Q: The target is the thiamine-binding protein domain-containing protein from Bacteria candidate phyla. What are the two starting sequences?

A: Each chain is numbered sequentially from its first residue.
Target: MSFMTLVSMTPLEEGESVSQHVAKVVDVVDQSGLPYVITPMGTIIESKTWDEVMTVLKQGFMKMKEECSRISISIKIDYREGKNSRMKAKIESLEQKLGKELHKID
Starting nanobody: QVQLQESGGGLVQAGGSLRLSCAVSGITFSSYSYYWYRQAPGKQRELVAIISRNGLTVYADSAKGRFTISRDNTKNTVYLQMDNLKPEDTAVYYCNAKYNFEDYWGQGTQVTVSS

A model of the two together, with the target as the first chain:
């Protein structure tokens, strides 16, 4: 079983403080030990349970709330029964179907 | 060989306290985040608490204010201090180590809270 979660958590405030607050949330995700990847459109997190990822996201929110009064959160979840390590497997499946290596961020 | 061994479970009266221990070997203890889970009979396994690699703690709502997770890097041990125990806390408690795609589990320790 796995949950693949795309999250974007952004303060709705002006200026350079946006990136500093986002970085604190990314650090919460990194410290959780869950597999994740950073993309320009958000952070993709893989978890085996709903509670794992939602607890981590709640902590990220609580951290941002310490300094921000308005926060936008986008969450998209792809659940698949019986699969693990889906982020890497999805890329490998596409490469196998196309018969070539695709461009990826290292 | 990675091993997570839980101990400290047992029978306790409601309102009492227990301290669970999880002794870890076969990995670099400080590099992992540690999770406590529990599973009551006929229920799905549920998260109780997380302690990150740098010591930051996160709790499920059911555990807040009553349970404390901690880690001792010199003893390679994770703890769960459980206070004000209730019959609904009766479950097998599992220790879990996570780092990226590495995911290691203990065999669990039984906690039984009598009314």
């Amino acid at each position: 079983m796995s949950f693949m979660t795309l999250v974007s958590m952004t303060p709705l405030e002006e200026g350079e403080s946006v990136s500093q607050h986002v970085a604190k949330v990314v650090d919460v995700v990194d410290q959780s030990g869950l597999p994740y990847v950073i993309t320009p459109m958000g952070t993709i997190i893989e978890s085996k349970t709903w509670d794992e990822v939602m607890t981590v996201l709640k902590q990220g929110f609580m951290k941002m709330k310490e300094e921000c009064s308005r926060i936008s959160i986008s969450i998209k979840i792809d659940y698949r029964e019986g699969k693990n390590s889906r982020m890497k497997a999805k890329i490998e499946s596409l490469e196998q179907k196309l018969g070539k290596e695709l461009h990826k961020i290292d | 060989q990675v091993q997570l061994q839980e101990s400290g479970g047992g029978l306790v009266q409601a309102g009492g306290s227990l301290r669970l221990s999880c002794a870890v070997s076969g990995i670099t203890f400080s590099s992992y985040s540690y999770y406590w889970y529990r599973q009551a009979p006929g229920k799905q396994r549920e998260l109780v608490a997380i302690i990150s690699r740098n010591g930051l703690t996160v709790y499920a709502d059911s555990a807040k204010g009553r349970f404390t997770i901690s880690r001792d890097n010199t003893k390679n041990t994770v703890y769960l201090q459980m206070d004000n125990l209730k019959p609904e806390d009766t479950a097998v408690y599992y220790c879990n180590a996570k780092y990226n795609f590495e995911d290691y589990w203990g065999q669990g320790t039984q906690v039984t809270v009598s009314s």
The structures here are computed, and so are the binding changes: they are a model's expectations, not laboratory observations.

Q: Round one replaces serine 33 to aspartate, in CDR1 of the nanobody. What does the serine do beforehand, and what follows?

A: The Ser33 side chain hydrogen-bonds to the backbone of target Gln31 and Ser32. With aspartate there, the design is predicted to bind more weakly than the parent, which is still the starting nanobody. The model cannot place Asp33 reliably, so its contacts are unknown. A plausible reason is that a larger, negatively charged side chain fits poorly where a small neutral one sat.

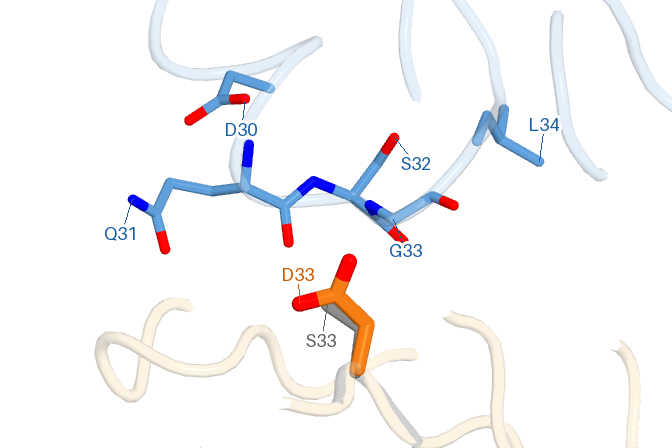
Serine 33 to aspartate, modelled on the earlier design's pose, with the old side chain gray, the new one orange and target residues Asp30, Gln31, Ser32, Gly33 and Leu34 blue. Throughout, dashed lines are the polar contacts of just the one model drawn; some don't hold up in repeat predictions, and the text doesn't count them.

Q: Round two makes three replacements in the same parent: serine 52 to arginine and valine 58 to isoleucine in CDR2, and tyrosine 99 to isoleucine in CDR3. What are the old residues touching?

A: Ser52 packs against target Gln31, Val58 lies against target Thr55 and Gln59, and Tyr99 only grazes target Gly33. The triple variant is inferior by the score, and the parent is kept. None of the three new side chains has a dependable position in the model. The contacts therefore don't explain the drop, and with three changes made at once, no single one can be blamed.

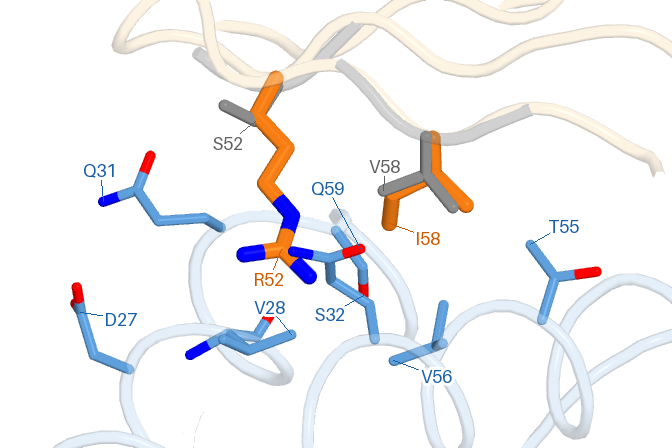
Serine 52 to arginine and valine 58 to isoleucine, modelled on the earlier design's pose, near target residues Asp27, Val28, Gln31, Ser32, Thr55, Val56 and Gln59.

Q: Round three returns to position 33, now with serine 33 to leucine. The serine still has its hydrogen bonds to the backbone of target Gln31 and Ser32. Does a greasy side chain do any better there?

A: No. This variant ranks lower than the parent, so the starting nanobody carries on. Leu33 has no trustworthy placement either. Leucine is bulkier than serine and its side chain cannot hydrogen-bond, which probably counts against it beside exposed target backbone.

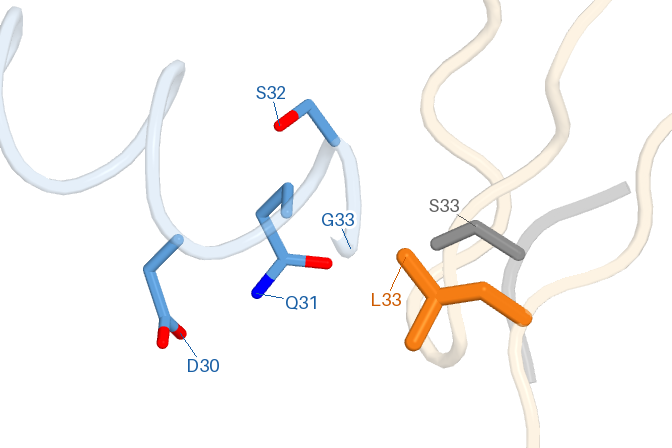
Serine 33 to leucine, with target residues Asp30, Gln31, Ser32 and Gly33.

Q: Round four is phenylalanine 101 to tyrosine, in CDR3. What does the phenylalanine contact, and what does one added hydroxyl change?

A: Phe101 packs against target Pro35, Ser85 and Met87. The replacement is predicted to strengthen binding by a wide margin, and this design becomes the new parent. Tyr101 still packs on Pro35 and gains a hydrogen bond to target Glu46, while the listed contacts with Ser85 and Met87 disappear. Elsewhere, Ser33 loses its bond to the Ser32 backbone but keeps the one to Gln31. The likely benefit is that tyrosine stays aromatic while offering a polar group to an acidic neighbour.

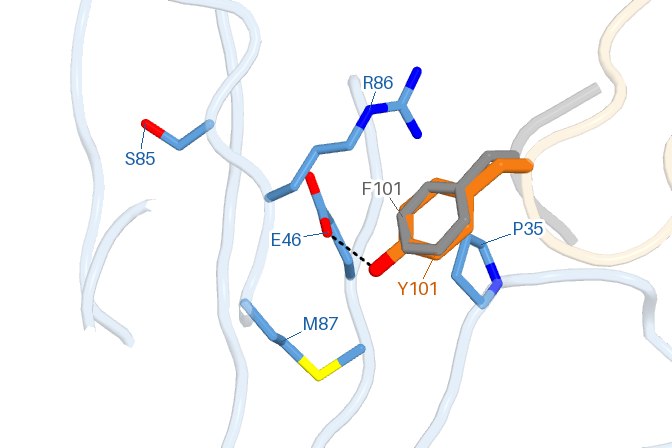
Phenylalanine 101 to tyrosine, with target residues Pro35, Glu46, Ser85, Arg86 and Met87.

Q: With Tyr101 in the parent, round five is lysine 98 to asparagine, also in CDR3. What is at stake?

A: Lys98 packs on target Gly33 and Leu34 and forms a salt bridge with target Glu52. With asparagine, predicted affinity is far lower, and the Tyr101 design remains the parent. The model settles on no clear position for Asn98. Asparagine is shorter and uncharged, so it cannot replace the salt bridge with Glu52, and that is probably a large part of the loss.

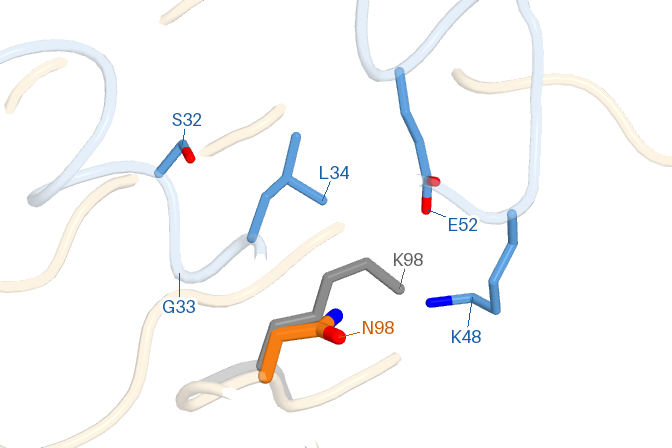
Lysine 98 to asparagine, with target residues Ser32, Gly33, Leu34, Lys48 and Glu52.

Q: Round six combines serine 33 to leucine, serine 52 to histidine and valine 58 to histidine. What do those positions contribute in the current parent?

A: Ser33 hydrogen-bonds to the Gln31 backbone, Ser52 packs on Gln31, and Val58 packs on Thr55 and Gln59, all on the target. The combination is predicted to bind much more weakly, and it is set aside. All three new side chains lack a reliable pose. Leucine 33 also ranks lower when tried alone in the starting design, so it may contribute here, but the two histidines are never separated from it.

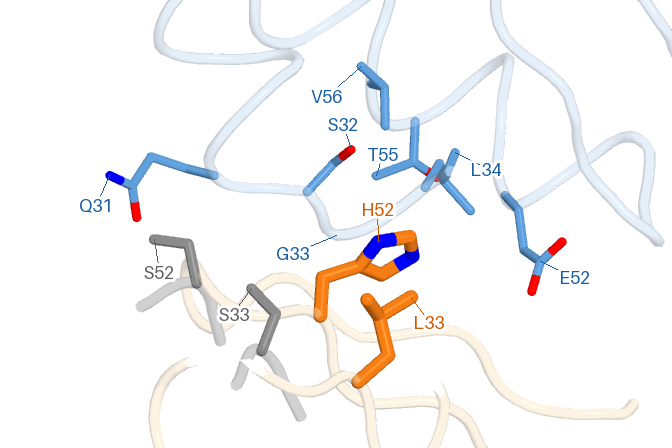
Serine 33 to leucine and serine 52 to histidine, with target residues Gln31, Ser32, Gly33, Leu34, Glu52, Thr55 and Val56.

Q: Round seven is asparagine 54 to threonine, in CDR2. How does the asparagine hold on to the target?

A: Its backbone hydrogen-bonds to target Gln31, and the residue also packs there. Threonine leaves the predicted binding about level with the parent, which is not replaced. Thr54 still packs on Gln31 and hydrogen-bonds to it, and Ser52 gains a hydrogen bond to the same residue. Threonine is also small and polar, which probably explains why so little changes.

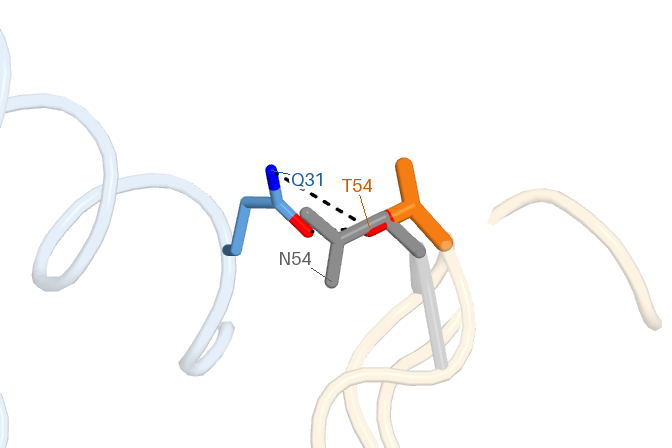
Asparagine 54 to threonine, with target residue Gln31.

Q: Round eight is isoleucine 50 to methionine, again in CDR2. Is the isoleucine doing much?

A: Only a little: in this parent it just brushes target Thr55. The score hardly moves, and the parent stands. Met50 makes similarly slight contact, now with target Ser32, and Leu47 no longer packs on target Asp51. Exchanging one uncharged, hydrophobic side chain for another at a lightly used spot would be expected to matter little.

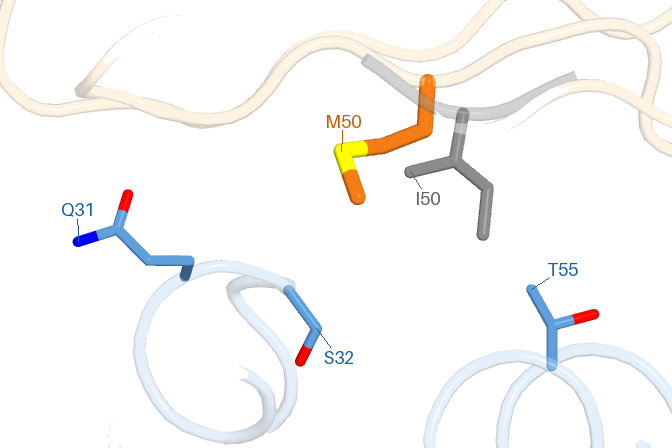
Isoleucine 50 to methionine, with target residues Gln31, Ser32 and Thr55.

Q: Round nine pairs serine 52 to phenylalanine with tyrosine 99 to glutamate. What do the old residues offer?

A: Ser52 packs on target Gln31, while Tyr99 makes only marginal contact with target Gly33. The pair is superior by the score, and the double variant becomes the parent. Phe52 packs on target Val28, Gln31 and Ser32, and Glu99 touches Gly33 as lightly as tyrosine did. Ser33 regains its hydrogen bond to the Ser32 backbone and packs on that residue, and the backbone of Arg53 pairs with that of Gln31. The broad aromatic surface of Phe52 may well help, but the two replacements are not tested apart.

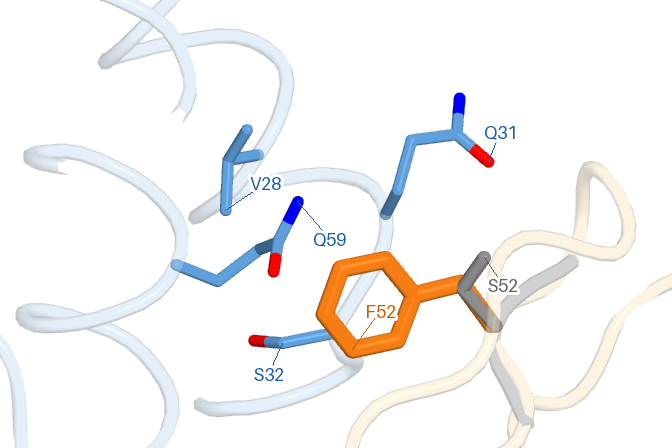
Serine 52 to phenylalanine, with target residues Val28, Gln31, Ser32 and Gln59.

Q: In this new parent, round ten is arginine 53 to lysine. What does the arginine contact?

A: Arg53 forms a salt bridge with target Asp30, hydrogen-bonds to that residue's backbone, packs on Asp30 and Gln31, and shares a backbone-to-backbone hydrogen bond with Gln31. Lysine gives a predicted affinity close to the parent's, so arginine is retained. Lys53 keeps both hydrogen bonds and the Gln31 packing, though the salt bridge is no longer listed, and Ser33 loses its bond to the Gln31 backbone. Keeping a positive charge near Asp30 may be enough to hold the score steady.

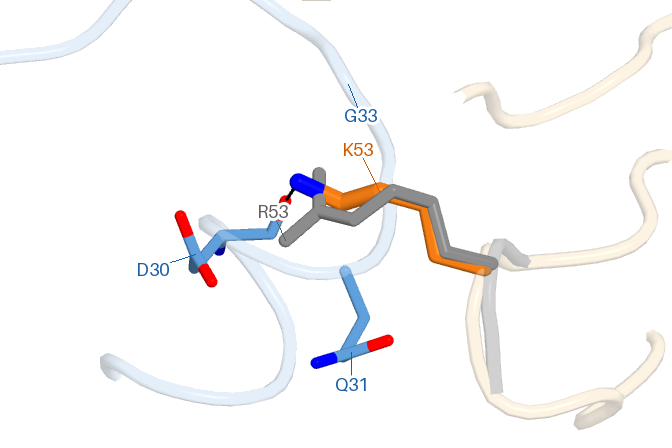
Arginine 53 to lysine, with target residues Asp30, Gln31 and Gly33.

Q: Round eleven is asparagine 54 to proline. The asparagine still has its backbone hydrogen bond to target Gln31 and packs on it. Does proline preserve that?

A: Only in part. The variant is predicted to weaken binding, and the parent is unchanged. Pro54 still packs on Gln31, but the backbone hydrogen bond is gone, as is Arg53's packing on Gln31. Proline's ring leaves its backbone less able to hydrogen-bond, which is the likely cause.

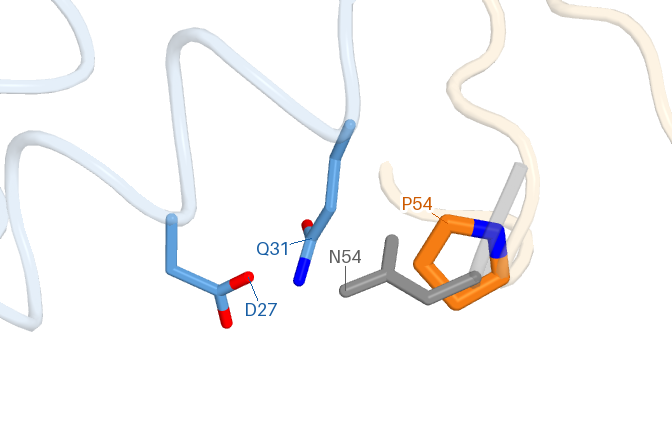
Asparagine 54 to proline, with target residues Asp27 and Gln31.

Q: Round twelve tries valine 58 to threonine by itself. Valine packs on target Thr55 and Gln59; what becomes of that?

A: The variant ranks level with the parent and is not carried forward. Thr58 keeps the Thr55 contact and gives up Gln59, which Phe52 now packs against instead. Ser33 loses its hydrogen bond to the Gln31 backbone. Threonine is close to valine in size, which may be why the change is tolerated.

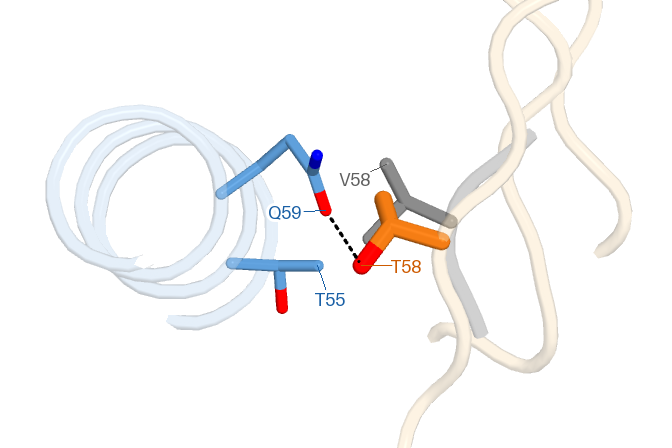
Valine 58 to threonine, with target residues Thr55 and Gln59.

Q: Round thirteen moves to CDR1, with tyrosine 35 to leucine. What is the tyrosine's role?

A: Its side chain hydrogen-bonds to the backbone of target Ser32. With leucine, the design is predicted to bind more weakly, and Tyr35 stays in the parent. Leu35 makes only faint contact with target Glu52. Ser33 loses its Gln31 backbone bond and its packing on Ser32, although Asp103 gains packing on target Lys48. Leucine's side chain has no polar group with which to replace the tyrosine's hydrogen bond, a probable reason for the decline.

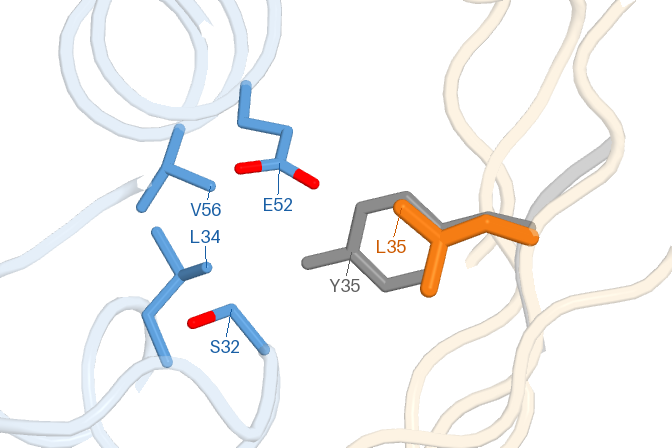
Tyrosine 35 to leucine, with target residues Ser32, Leu34, Glu52 and Val56.

Q: Round fourteen joins tyrosine 34 to phenylalanine with arginine 53 to lysine. Does Tyr34 reach the target at all?

A: It has no lasting contact there, whereas Arg53 has its salt bridge and hydrogen bond to Asp30 and its backbone pairing with Gln31. The double variant comes out even with the parent, which continues. Phe34 also stays clear of the target. Lys53 this time keeps the Asp30 salt bridge along with both hydrogen bonds. Phe52 gains packing on Gln59, and Ser33 loses its bond to the Gln31 backbone. The result fits the view that lysine can stand in for arginine because both are positively charged.

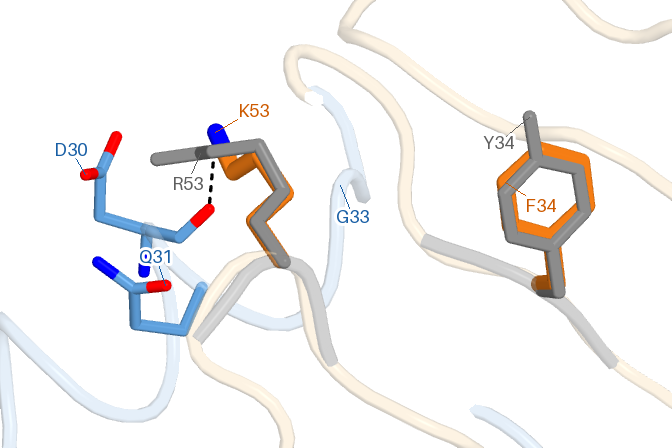
Tyrosine 34 to phenylalanine and arginine 53 to lysine, with target residues Asp30, Gln31 and Gly33.

Q: Round fifteen is leucine 56 to serine, in CDR2. What does the leucine touch?

A: It packs on target Gln59. Removing that contact makes no real difference to the predicted binding, and the parent keeps its leucine. Ser56 has no stable contact with the target, and Ser33 loses its hydrogen bond to the Ser32 backbone. The leucine's packing apparently contributes little.

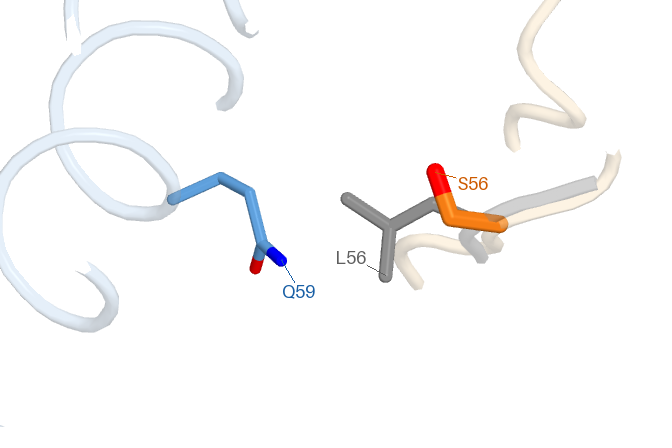
Leucine 56 to serine, with target residue Gln59.

Q: Round sixteen makes two replacements to phenylalanine, at tyrosine 35 and valine 58. What do they put at risk?

A: Tyr35 supplies the hydrogen bond to the Ser32 backbone, and Val58 packs on Thr55 and Gln59, all on the target. Predicted affinity is lower, and the parent holds. Phe35 packs on Glu52 but has lost the hydrogen bond, and Phe58 touches only Thr55. Ser33 loses its Gln31 backbone bond and Ser32 packing, and Leu56 loses Gln59. The missing tyrosine hydroxyl is a reasonable suspect, but the larger side chain at 58 is not tested separately.

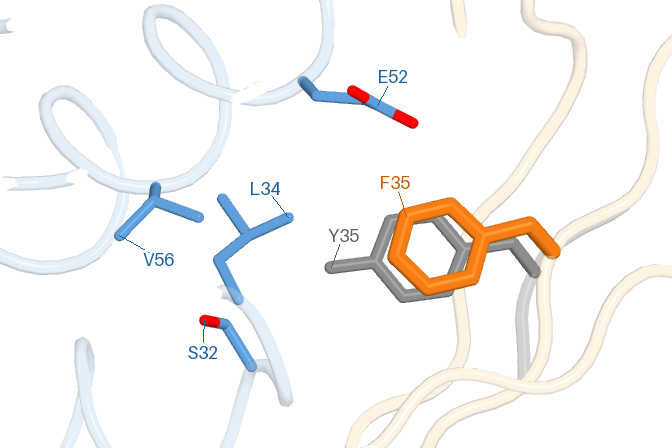
Tyrosine 35 to phenylalanine, with target residues Ser32, Leu34, Glu52 and Val56.

Q: Round seventeen combines serine 33 to alanine, arginine 53 to lysine and leucine 56 to aspartate. What are the three old residues doing?

A: Ser33 hydrogen-bonds to the backbone of target Gln31 and Ser32 and packs on Ser32. Arg53 engages Asp30 and Gln31 as before, and Leu56 packs on Gln59. Together the replacements rank higher than the parent, and the triple variant takes its place. Ala33 keeps only the Ser32 packing. Lys53 holds both hydrogen bonds and packs on Gln31, Asp56 forms a salt bridge with target Lys63, and Phe52 adds packing on Gln59. The new pairing of opposite charges is an appealing explanation, but neither alanine 33 nor aspartate 56 is tried alone.

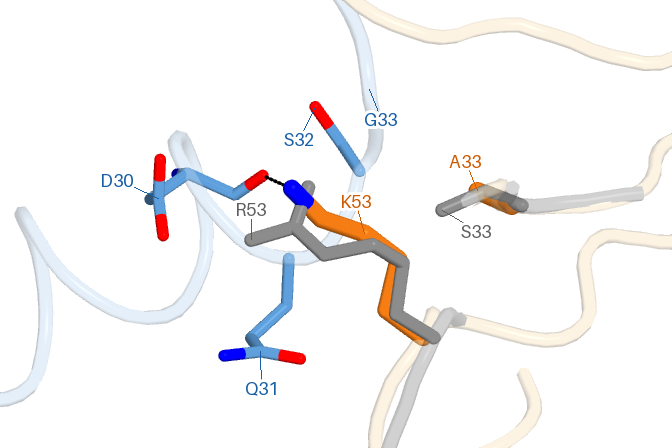
Serine 33 to alanine and arginine 53 to lysine, with target residues Asp30, Gln31, Ser32 and Gly33.

Q: Round eighteen applies valine 58 to threonine and asparagine 100 to glycine to that new parent. What does Asn100 provide?

A: It shares a backbone-to-backbone hydrogen bond with target Gly33, while Val58 packs on Thr55 and Gln59. The pair is predicted to bind about as tightly as the parent, and is not adopted. Gly100 keeps the backbone bond, and Thr58 keeps Thr55 but not Gln59. Since the listed contact at 100 comes from the backbone, losing the asparagine side chain may cost little.

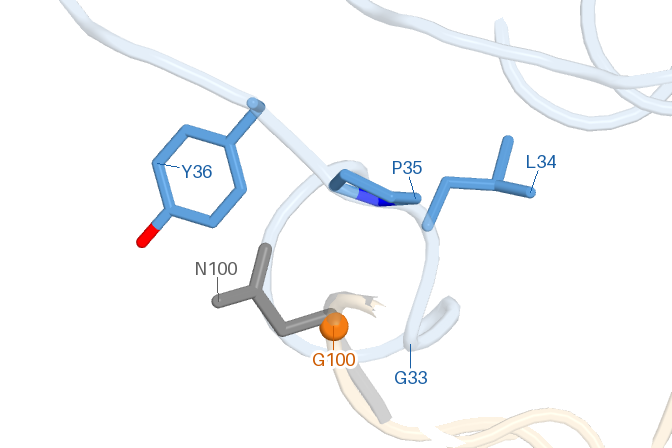
Asparagine 100 to glycine, with target residues Gly33, Leu34, Pro35 and Tyr36.

Q: Which design stands at the end?

A: The round seventeen design is the overall best, and it ranks far higher than the starting nanobody. It carries alanine 33, phenylalanine 52, lysine 53, aspartate 56, glutamate 99 and tyrosine 101.
Final nanobody: QVQLQESGGGLVQAGGSLRLSCAVSGITFSSYAYYWYRQAPGKQRELVAIIFKNGDTVYADSAKGRFTISRDNTKNTVYLQMDNLKPEDTAVYYCNAKENYEDYWGQGTQVTVSS

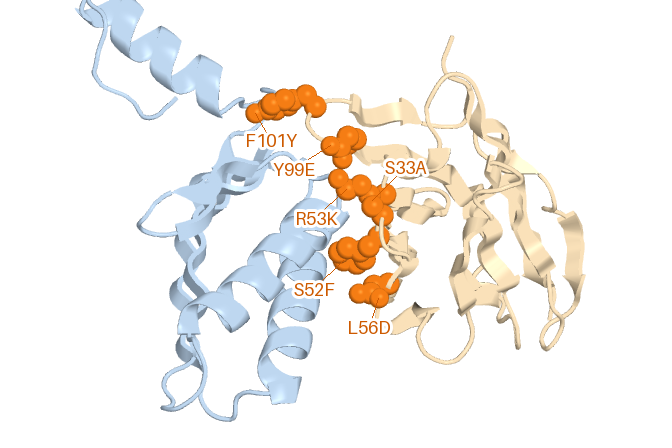
The whole final complex, with the target pale blue, the nanobody pale orange and the side chains that differ from the start shown as orange spheres.

Q: What, then, does this target want from a binder?

A: The predictions favor a binder that matches the target's charges and meets its exposed backbone around Gln31 to Gly33. In CDR3, position 98 wants a lysine to pair with Glu52; asparagine there is strongly disfavored. Position 101 wants a tyrosine, which packs on Pro35 and hydrogen-bonds to Glu46. Asp103 forms a salt bridge with Lys48 throughout, though no replacement tests it.

In CDR1, position 35 favors tyrosine for its hydrogen bond to the Ser32 backbone. Leucine ranks lower, and so does phenylalanine, though the latter is seen only alongside a change at 58. Position 33 should stay small and uncharged: aspartate and leucine both rank lower, while alanine appears in a winning combination.

In CDR2, phenylalanine at 52 is promising for its broad packing, but it arrives together with glutamate 99. Position 53 needs a positive charge near Asp30, and lysine and arginine serve about equally well. Position 54 accepts asparagine or threonine but not proline. At 56, losing leucine costs little, and aspartate may gain by pairing with Lys63. Position 58 takes valine or threonine; larger side chains appear there only in losing combinations, so the case against them is suggestive.

The things to avoid are losing the charge at 98, putting bulk or negative charge at 33, and giving up the hydrogen bonds made by Tyr35 and by the backbone at 54.